The surface that the binder covered was a mostly greasy patch on a DUF86 domain-containing protein from Gammaproteobacteria. It was built from helix faces and the loops beside them, with exposed backbone between nonpolar side chains. The binder was a nanobody, a single antibody domain that reaches its target mainly through three loops, CDR1, CDR2 and CDR3. Both chains are numbered sequentially from their first residue.

Target sequence: MLTLNLTRAVQLCVDTGAHLVTATLFPPPDTMGQTFDILMEAGIIHADLAGRMKKAVGFRNLAIHNGDAINWSIVYAIAQHHLTDFEDFAKAVVALL

Starting nanobody sequence: QVQLQESGGGLVQPGGSLRLSCTASESSVRVFQMGWYRQISGKERELVARITMANGSTDYSDSVKGRFTITRDNTKNTVYLQMNSLKRGDTAVYYCNALVAYRGTLSAIWGQGTQVTVSS

The predicted pose of the binder on its target:
């Protein structure tokens, strides 16, 4: 359940970001990480937050792409280092309202 | 509704200069990016220049680099495009564009277009 909740948190941020990207004139992103690059380039989020969110996506991809086994050290790293990143992204989105 | 007020177009000889301006006219709007796209007759709109309002970062099409300069005045939600060394190929309708947040909605909005004609 911890792995599902962290992966879902990253996916919700990517989905929210992709929705915001549709309001811009940038072409749609090819990768999850590019979503945050577009938001940065459009001035919607600061470069530091974009970098942190791209790292969170990278960790999520590592945790999932190993097939049969969840890499628990990666899951633990996400929990230790990226929890505030999801909060900070949510705050940036709420500030648009 | 957020509206864009455009000015500054006209007729100019090759090698001449023009300055366009564009203002987002609502006091409660947040403006993230502004700039110009142009539509050359028979073609799709293309990016000319764009500026990020918070940090001044700019993006130019290759065809205008070194000749056009975009600047901003955040206190007026206004951008300016200085167009130097104009060529016949710069003849187009220039549309101001702004990425704005207004009443909880993020959207790209367009001006009505400004004709620029470069002809001898």
């Amino acid at each position: 359940m911890l792995t599902l909740n962290l992966t879902r948190a990253v996916q919700l941020c990517v989905d929210t970001g992709a929705h915001l990207v549709t309001a811009t004139l940038f072409p749609p992103p090819d990768t999850m990480g590019q979503t945050f690059d577009i938001l940065m380039e459009a001035g919607i989020i600061h470069a530091d937050l974009a970098g942190r969110m791209k790292k969170a996506v990278g960790f999520r991809n590592l945790a999932i792409h190993n097939g049969d086994a969840i890499n628990w050290s990666i899951v633990y790293a996400i929990a230790q280092h990226h929890l505030t990143d999801f909060e900070d992204f949510a705050k940036a989105v709420v500030a648009l309202l | 509704q957020v509206q864009l007020q455009e000015s500054g177009g006209g007729l100019v000889q090759p090698g001449g200069s023009l300055r366009l301006s564009c203002t987002a006219s609502e006091s409660s709007v947040r403006v993230f990016q502004m700039g110009w796209y142009r539509q050359i007759s028979g073609k799709e709109r293309e990016l000319v220049a764009r500026i990020t309002m918070a940090n001044g970062s700019t993006d130019y099409s290759d065809s205008v680099k070194g000749r056009f300069t975009i600047t901003r005045d955040n206190t007026k939600n206004t951008v300016y495009l200085q167009m130097n060394s104009l060529k016949r190929g710069d003849t187009a309708v220039y549309y101001c564009n702004a990425l704005v947040a207004y009443r909880g909605t993020l959207s790209a909005i367009w001006g009505q277009g400004t004709q620029v004609t470069v002809s001898s």

In the starting model, CDR1 placed Phe32 against the target's Ile44 and Leu96, while Gln33 hydrogen-bonded to the backbone of the target's Glu41 and touched Ala42. In CDR2, Arg50 lay against the target's Phe26, and Thr52 also hydrogen-bonded to the backbone of Glu41. In CDR3, Leu99 met the target's Thr24 and Ile44, Leu106 met Leu20 and Ala23, and Ala108 touched Leu25 and paired backbone to backbone with Ala23. The framework residues Tyr37 and Trp110 also rested on Leu25.

All structures and binding outcomes here were computed from predicted interfaces; none has been measured. Each step below edited the incumbent, the best design so far, and an edit was kept only if the result was predicted to beat it.

Step 1: Gln33→Asn

The first edit, in CDR1, was Gln33→Asn. It was predicted to bind better and became the incumbent. Gln33 had hydrogen-bonded to the backbone of the target's Glu41 and touched Ala42. Asn33 hydrogen-bonded to the backbone of Ala42 instead, and the neighboring Phe32 gained contact with the target's Gly43. Asn carries the same amide group as Gln on a shorter chain, so a likely reason is that the shorter reach suited this stretch of backbone better.

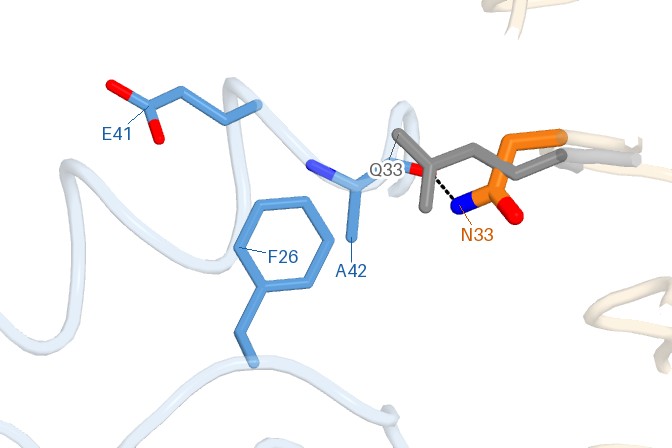
Gln33→Asn, shown with the target's Phe26, Glu41 and Ala42. Throughout, dashed lines are the polar contacts of just the one model drawn; the description keeps to bonds found in a majority of the models.

Step 2: Arg50→Phe + Asn97→Trp

This step joined an edit in CDR2, Arg50→Phe, to one in CDR3, Asn97→Trp. Together they were predicted to be severely damaging, and the incumbent stayed. In the incumbent, Arg50 lay against the target's Phe26 and Asn97 against Leu25. The model could not place the double variant reliably, so its new contacts cannot be read. Both replacements are bulky and aromatic, and one removes a positive charge, but the pair does not show which edit did the harm.

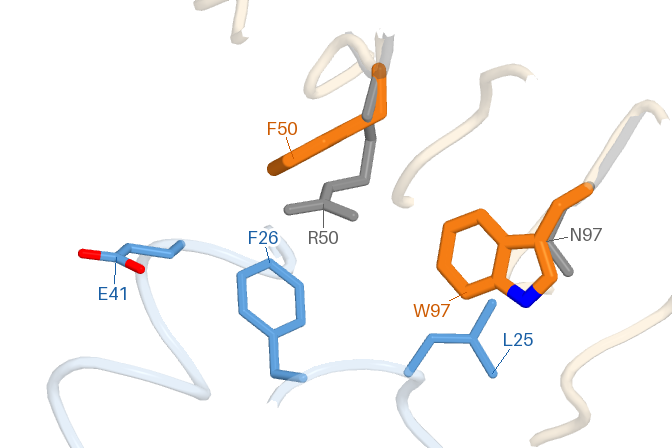
Arg50→Phe and Asn97→Trp, laid onto the earlier design's pose, with the target's Leu25, Phe26 and Glu41.

Step 3: Arg50→Glu

Here position 50 in CDR2 was edited alone, Arg50→Glu. Predicted affinity was far lower, so the incumbent was unchanged. Arg50 had covered the target's Phe26, and no dependable pose came back for Glu50. The edit replaced a long, positively charged side chain with a shorter, negatively charged one. The inference is that this spot relies on the length or charge of Arg, and here no second edit shares the blame.

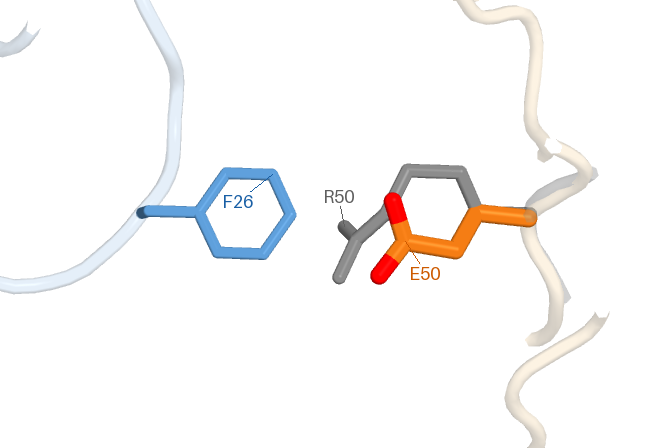
Arg50→Glu, laid onto the earlier design's pose, with the target's Phe26.

Step 4: Thr105→Ser

The edit was Thr105→Ser, in CDR3. It was predicted to be tolerated, with binding about the same, and the incumbent was kept. Thr105 had made only marginal contact with the target's Leu96, and Ser105 made no lasting contact at all. Ser differs from Thr by the loss of one methyl group, and since that group had little to do at the interface, its loss probably cost little.

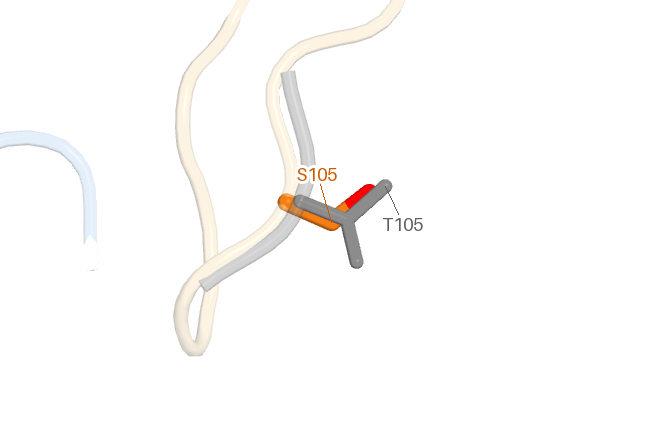
Thr105→Ser, at a position with no target residue close enough to be drawn.

Step 5: Ala101→His

Next came Ala101→His, also in CDR3. It was computed to be favorable and was carried forward in a new incumbent. Ala101 had only grazed the target's Leu96. His101 lay firmly against Leu96 and also hydrogen-bonded to the backbone of the target's Ala95. A plausible reason is that His offers both a flat ring for a greasy neighbor and polar atoms for exposed backbone, whereas the small methyl of Ala offers neither.

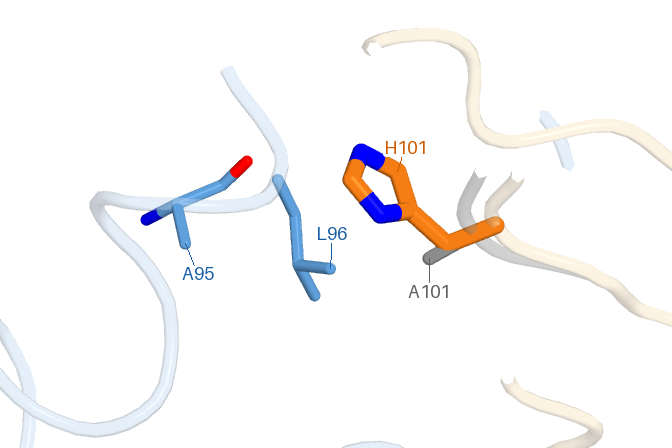
Ala101→His, shown with the target's Ala95 and Leu96.

Step 6: Leu106→Val + Ala108→Pro

Two CDR3 edits were made together, Leu106→Val and Ala108→Pro. The pair was predicted to bind worse, and the incumbent held. Leu106 had sat against the target's Leu20 and Ala23; Val106 kept both and added Leu96. Ala108 had touched Leu25; Pro108 kept that and added Ala23. The contacts were kept and even extended, so they do not explain the loss, and the step cannot say which edit was responsible.

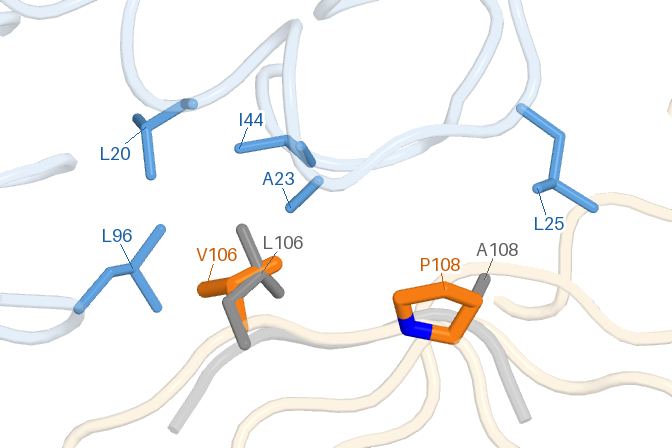
Leu106→Val and Ala108→Pro, shown with the target's Leu20, Ala23, Leu25, Ile44 and Leu96.

Step 7: Arg30→Ile + Leu99→Phe

This step paired Arg30→Ile in CDR1 with Leu99→Phe in CDR3. The combination was predicted to be very harmful, leaving the incumbent in place. Arg30 had been at the edge of the interface, just reaching the target's Leu96, while Leu99 was well buried against Thr24 and Ile44. The model settled on no reliable pose for the variant. Phe is larger than Leu and may not have fitted the space Leu99 filled, but the two edits were not separated.

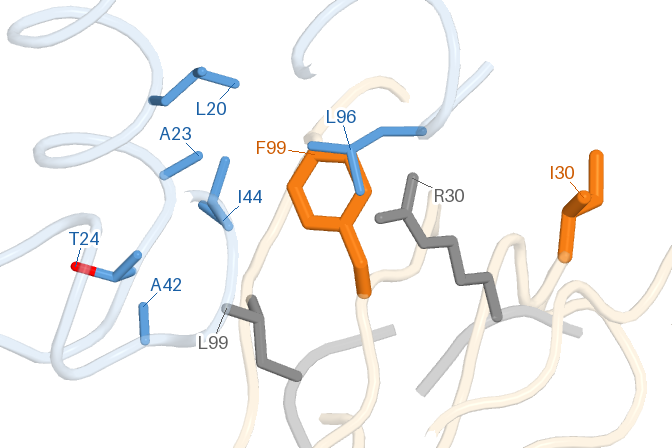
Arg30→Ile and Leu99→Phe, shown with the target's Leu20, Ala23, Thr24, Ala42, Ile44 and Leu96.

Step 8: His101→Asp + Gly104→Ser

The edits were His101→Asp and Gly104→Ser, both in CDR3. Predicted affinity was much lower, and the incumbent remained. His101 had hydrogen-bonded to the backbone of the target's Ala95 and covered Leu96, while Gly104 had lightly met Leu96 and Leu97. None of this could be traced in the variant, whose pose was unreliable. A negatively charged Asp is a poor match for a nonpolar Leu, which may have contributed, though Gly104→Ser could equally have played a part.

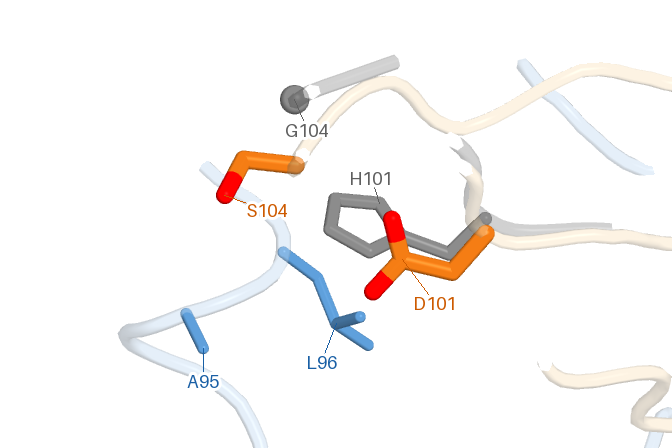
His101→Asp and Gly104→Ser, laid onto the earlier design's pose, with the target's Ala95 and Leu96.

Step 9: Asn55→Trp + Val100→Ile

Asn55→Trp in CDR2 was combined with Val100→Ile in CDR3. The pair was predicted to be advantageous, and both edits entered the new incumbent. Asn55 had made no lasting contact, whereas Trp55 spread over the target's Gly43, Ile45 and His46. Thr52, nearby in CDR2, also came to rest on Gly43. Position 100 touched nothing on the target before or after. The broad aromatic surface of Trp is the likelier source of the gain, but neither edit was tested alone.

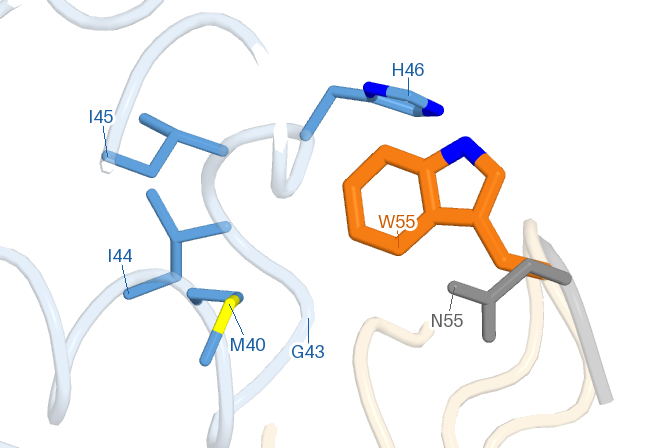
Asn55→Trp, shown with the target's Met40, Gly43, Ile44, Ile45 and His46.

Step 10: Leu106→Ile

Position 106 in CDR3 was edited alone this time, Leu106→Ile. The edit was computed to be unfavorable, and the incumbent stayed. Ile106 kept the same partners as Leu106, the target's Leu20 and Ala23, so the list of contacts does not account for the loss. Leu and Ile are equally large and equally greasy but branch at different points. The inference is that the shape of the side chain matters here as well as its polarity.

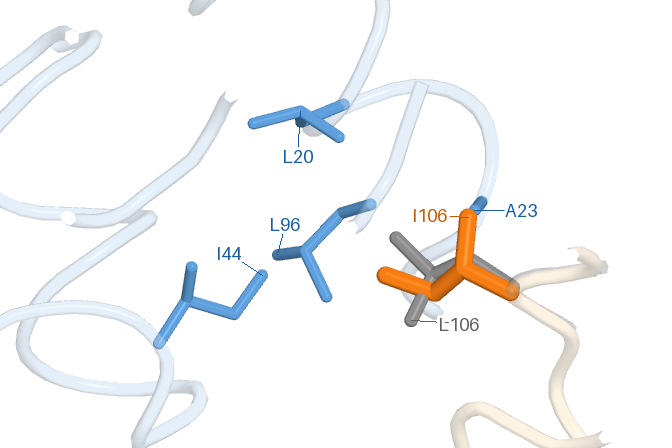
Leu106→Ile, shown with the target's Leu20, Ala23, Ile44 and Leu96.

Step 11: Arg30→Phe

The edit was Arg30→Phe, in CDR1. It was predicted to bind worse, so the incumbent did not change. Arg30 had made only a glancing contact with the target's Leu96, and Phe30 made none that lasted. An aromatic ring might have been expected to seek out a nonpolar neighbor, yet it did not do so in the model. Losing so slight a contact hardly explains the result, and the cause remains open.

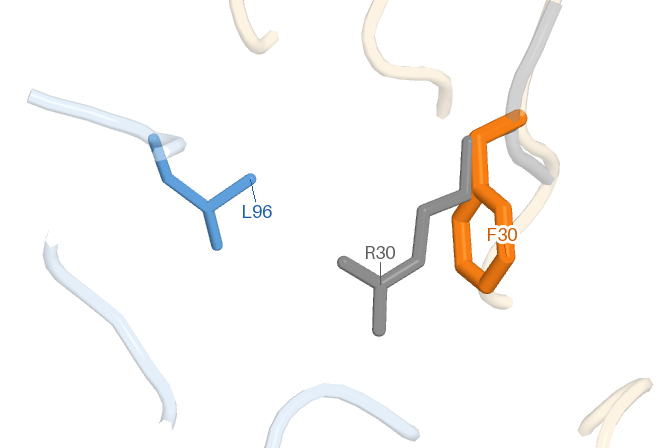
Arg30→Phe, shown with the target's Leu96.

Step 12: Phe32→Trp

In CDR1, the edit was Phe32→Trp. It was predicted to be harmful, and the incumbent was retained. Phe32 had nestled against the target's Gly43, Ile44 and Leu96; Trp32 kept Ile44 and Leu96 but lost Gly43. Both side chains are aromatic, so the difference is chiefly one of size. Probably the larger ring system could not sit as closely against this part of the target.

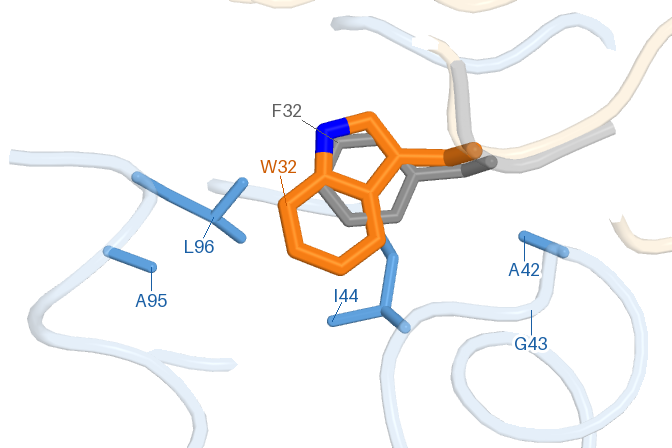
Phe32→Trp, shown with the target's Ala42, Gly43, Ile44, Ala95 and Leu96.

Step 13: Arg50→Val + Trp55→Ser

Two CDR2 edits were joined, Arg50→Val and Trp55→Ser. Together they were predicted to be highly damaging, and the incumbent stood. Arg50 had covered the target's Phe26, and Trp55 had covered Gly43, Ile45 and His46. No trustworthy pose emerged for the variant. Both replacements are much smaller than what they replaced, so a loss of covered surface is a reasonable inference, but the share of each edit is unknown.

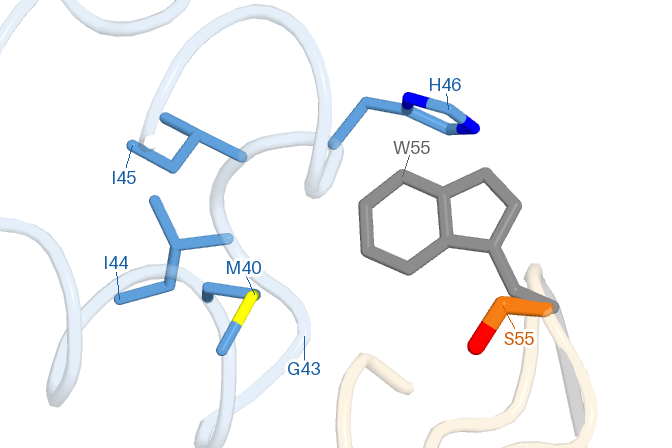
Trp55→Ser, laid onto the earlier design's pose, with the target's Met40, Gly43, Ile44, Ile45 and His46.

Step 14: Phe32→Thr

Position 32 in CDR1 was edited again, Phe32→Thr. Predicted affinity was far lower, and the incumbent was kept. Thr32 still touched the target's Gly43 and hydrogen-bonded to the backbone of Ala42, but it gave up Ile44 and Leu96. The whole pose shifted: Arg30, Asn33 and Thr52 formed new hydrogen bonds to target backbone, while Asn33 lost its bond to Ala42 and Leu99 lost Ile44. The likely lesson is that added hydrogen bonds did not make up for a missing greasy ring.

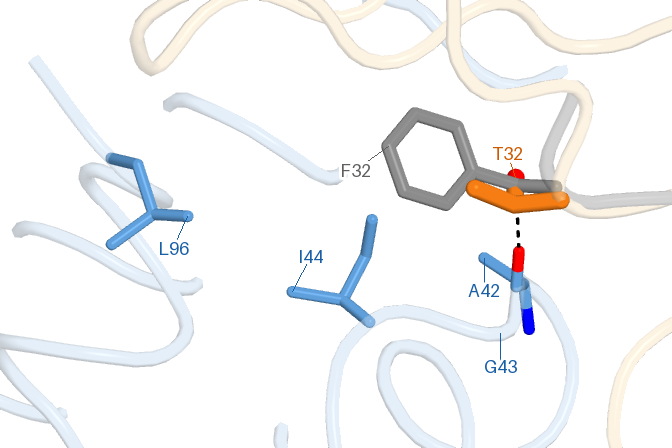
Phe32→Thr, shown with the target's Ala42, Gly43, Ile44 and Leu96.

Step 15: Ser107→Met

The edit was Ser107→Met, in CDR3. It was predicted to be harmless but no improvement, so the incumbent remained. Ser107 had only brushed the target's Ala23, and Met107 did the same. Met is longer and greasier than Ser, yet the extra bulk found no new partner on the target, which fits the flat result.

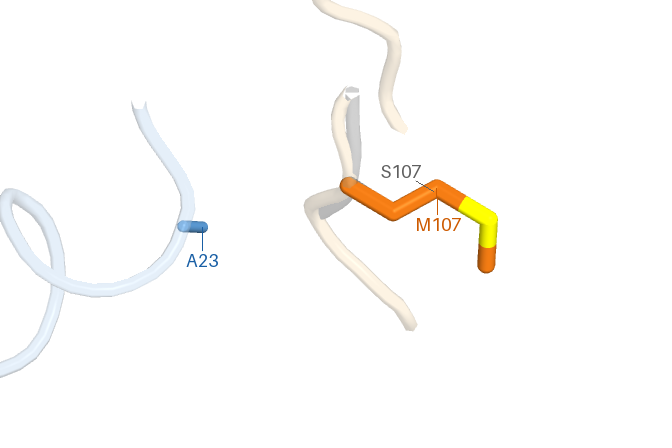
Ser107→Met, shown with the target's Ala23.

Step 16: Trp55→Glu

Position 55 in CDR2 was edited by itself, Trp55→Glu. Predicted binding was about equal, and the incumbent was not replaced. Trp55 had covered the target's Gly43, Ile45 and His46. Glu55 gave up Gly43 and Ile45 but kept His46, hydrogen-bonding to it and to the backbone of Ala47. It seems that polar, charged contacts here can stand in for the aromatic surface that was lost.

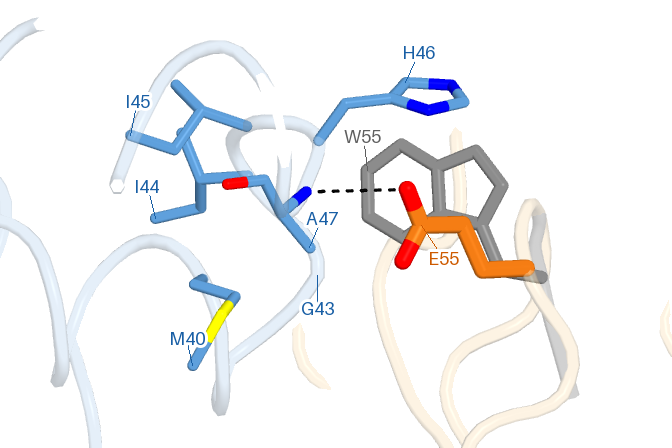
Trp55→Glu, shown with the target's Met40, Gly43, Ile44, Ile45, His46 and Ala47.

The final design

The last incumbent was the best design overall, and it was predicted to bind far better than the starting one. It carried Gln33→Asn, Ala101→His, Asn55→Trp and Val100→Ile.

Final nanobody sequence: QVQLQESGGGLVQPGGSLRLSCTASESSVRVFNMGWYRQISGKERELVARITMAWGSTDYSDSVKGRFTITRDNTKNTVYLQMNSLKRGDTAVYYCNALIHYRGTLSAIWGQGTQVTVSS

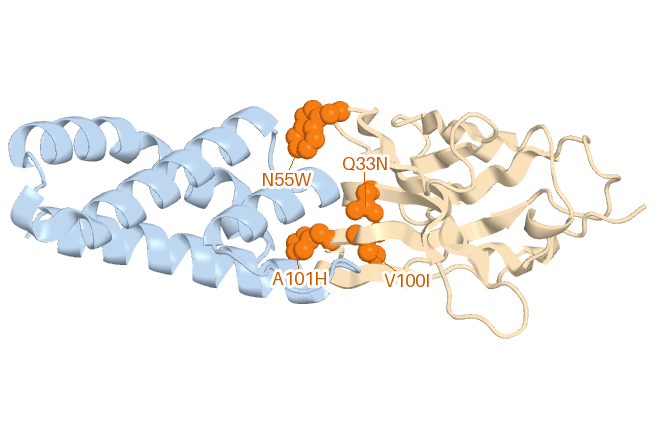
The whole final complex, with the target in pale blue, the binder in pale orange and the side chains that differ from the start as orange spheres.

What this target wants from a binder

The predictions favored a greasy core with polar groups placed where the target's backbone is exposed. At position 32, Phe was favored against the target's Gly43, Ile44 and Leu96; the larger Trp was predicted to be worse and the small, polar Thr much worse. At position 106, Leu was favored against Leu20 and Ala23. Ile alone was predicted to be worse, as was Val, though Val was tested only alongside a second edit. Leu99 also belongs to this core, but its one replacement, Phe, came with another edit, so its own importance is less certain.

Beside the core, a short amide at position 33 suited the backbone at Ala42, and His at position 101 suited both the backbone of Ala95 and the side chain of Leu96. Arg50, over Phe26, is best left alone: Glu by itself was predicted to be very harmful, and Phe and Val fared as badly in combinations.

Position 55 was more flexible. It appears to want a side chain that can engage the target around His46, whether a broad aromatic such as Trp or an acid such as Glu. Small edits at the rim, at positions 105 and 107, changed little, but Arg30→Phe was predicted to hurt, so a position with slight contact is not always free to change. The predictions advise against disturbing Arg50, against resizing Phe32, and against counting contacts or hydrogen bonds as gains when the fit of the greasy core may suffer.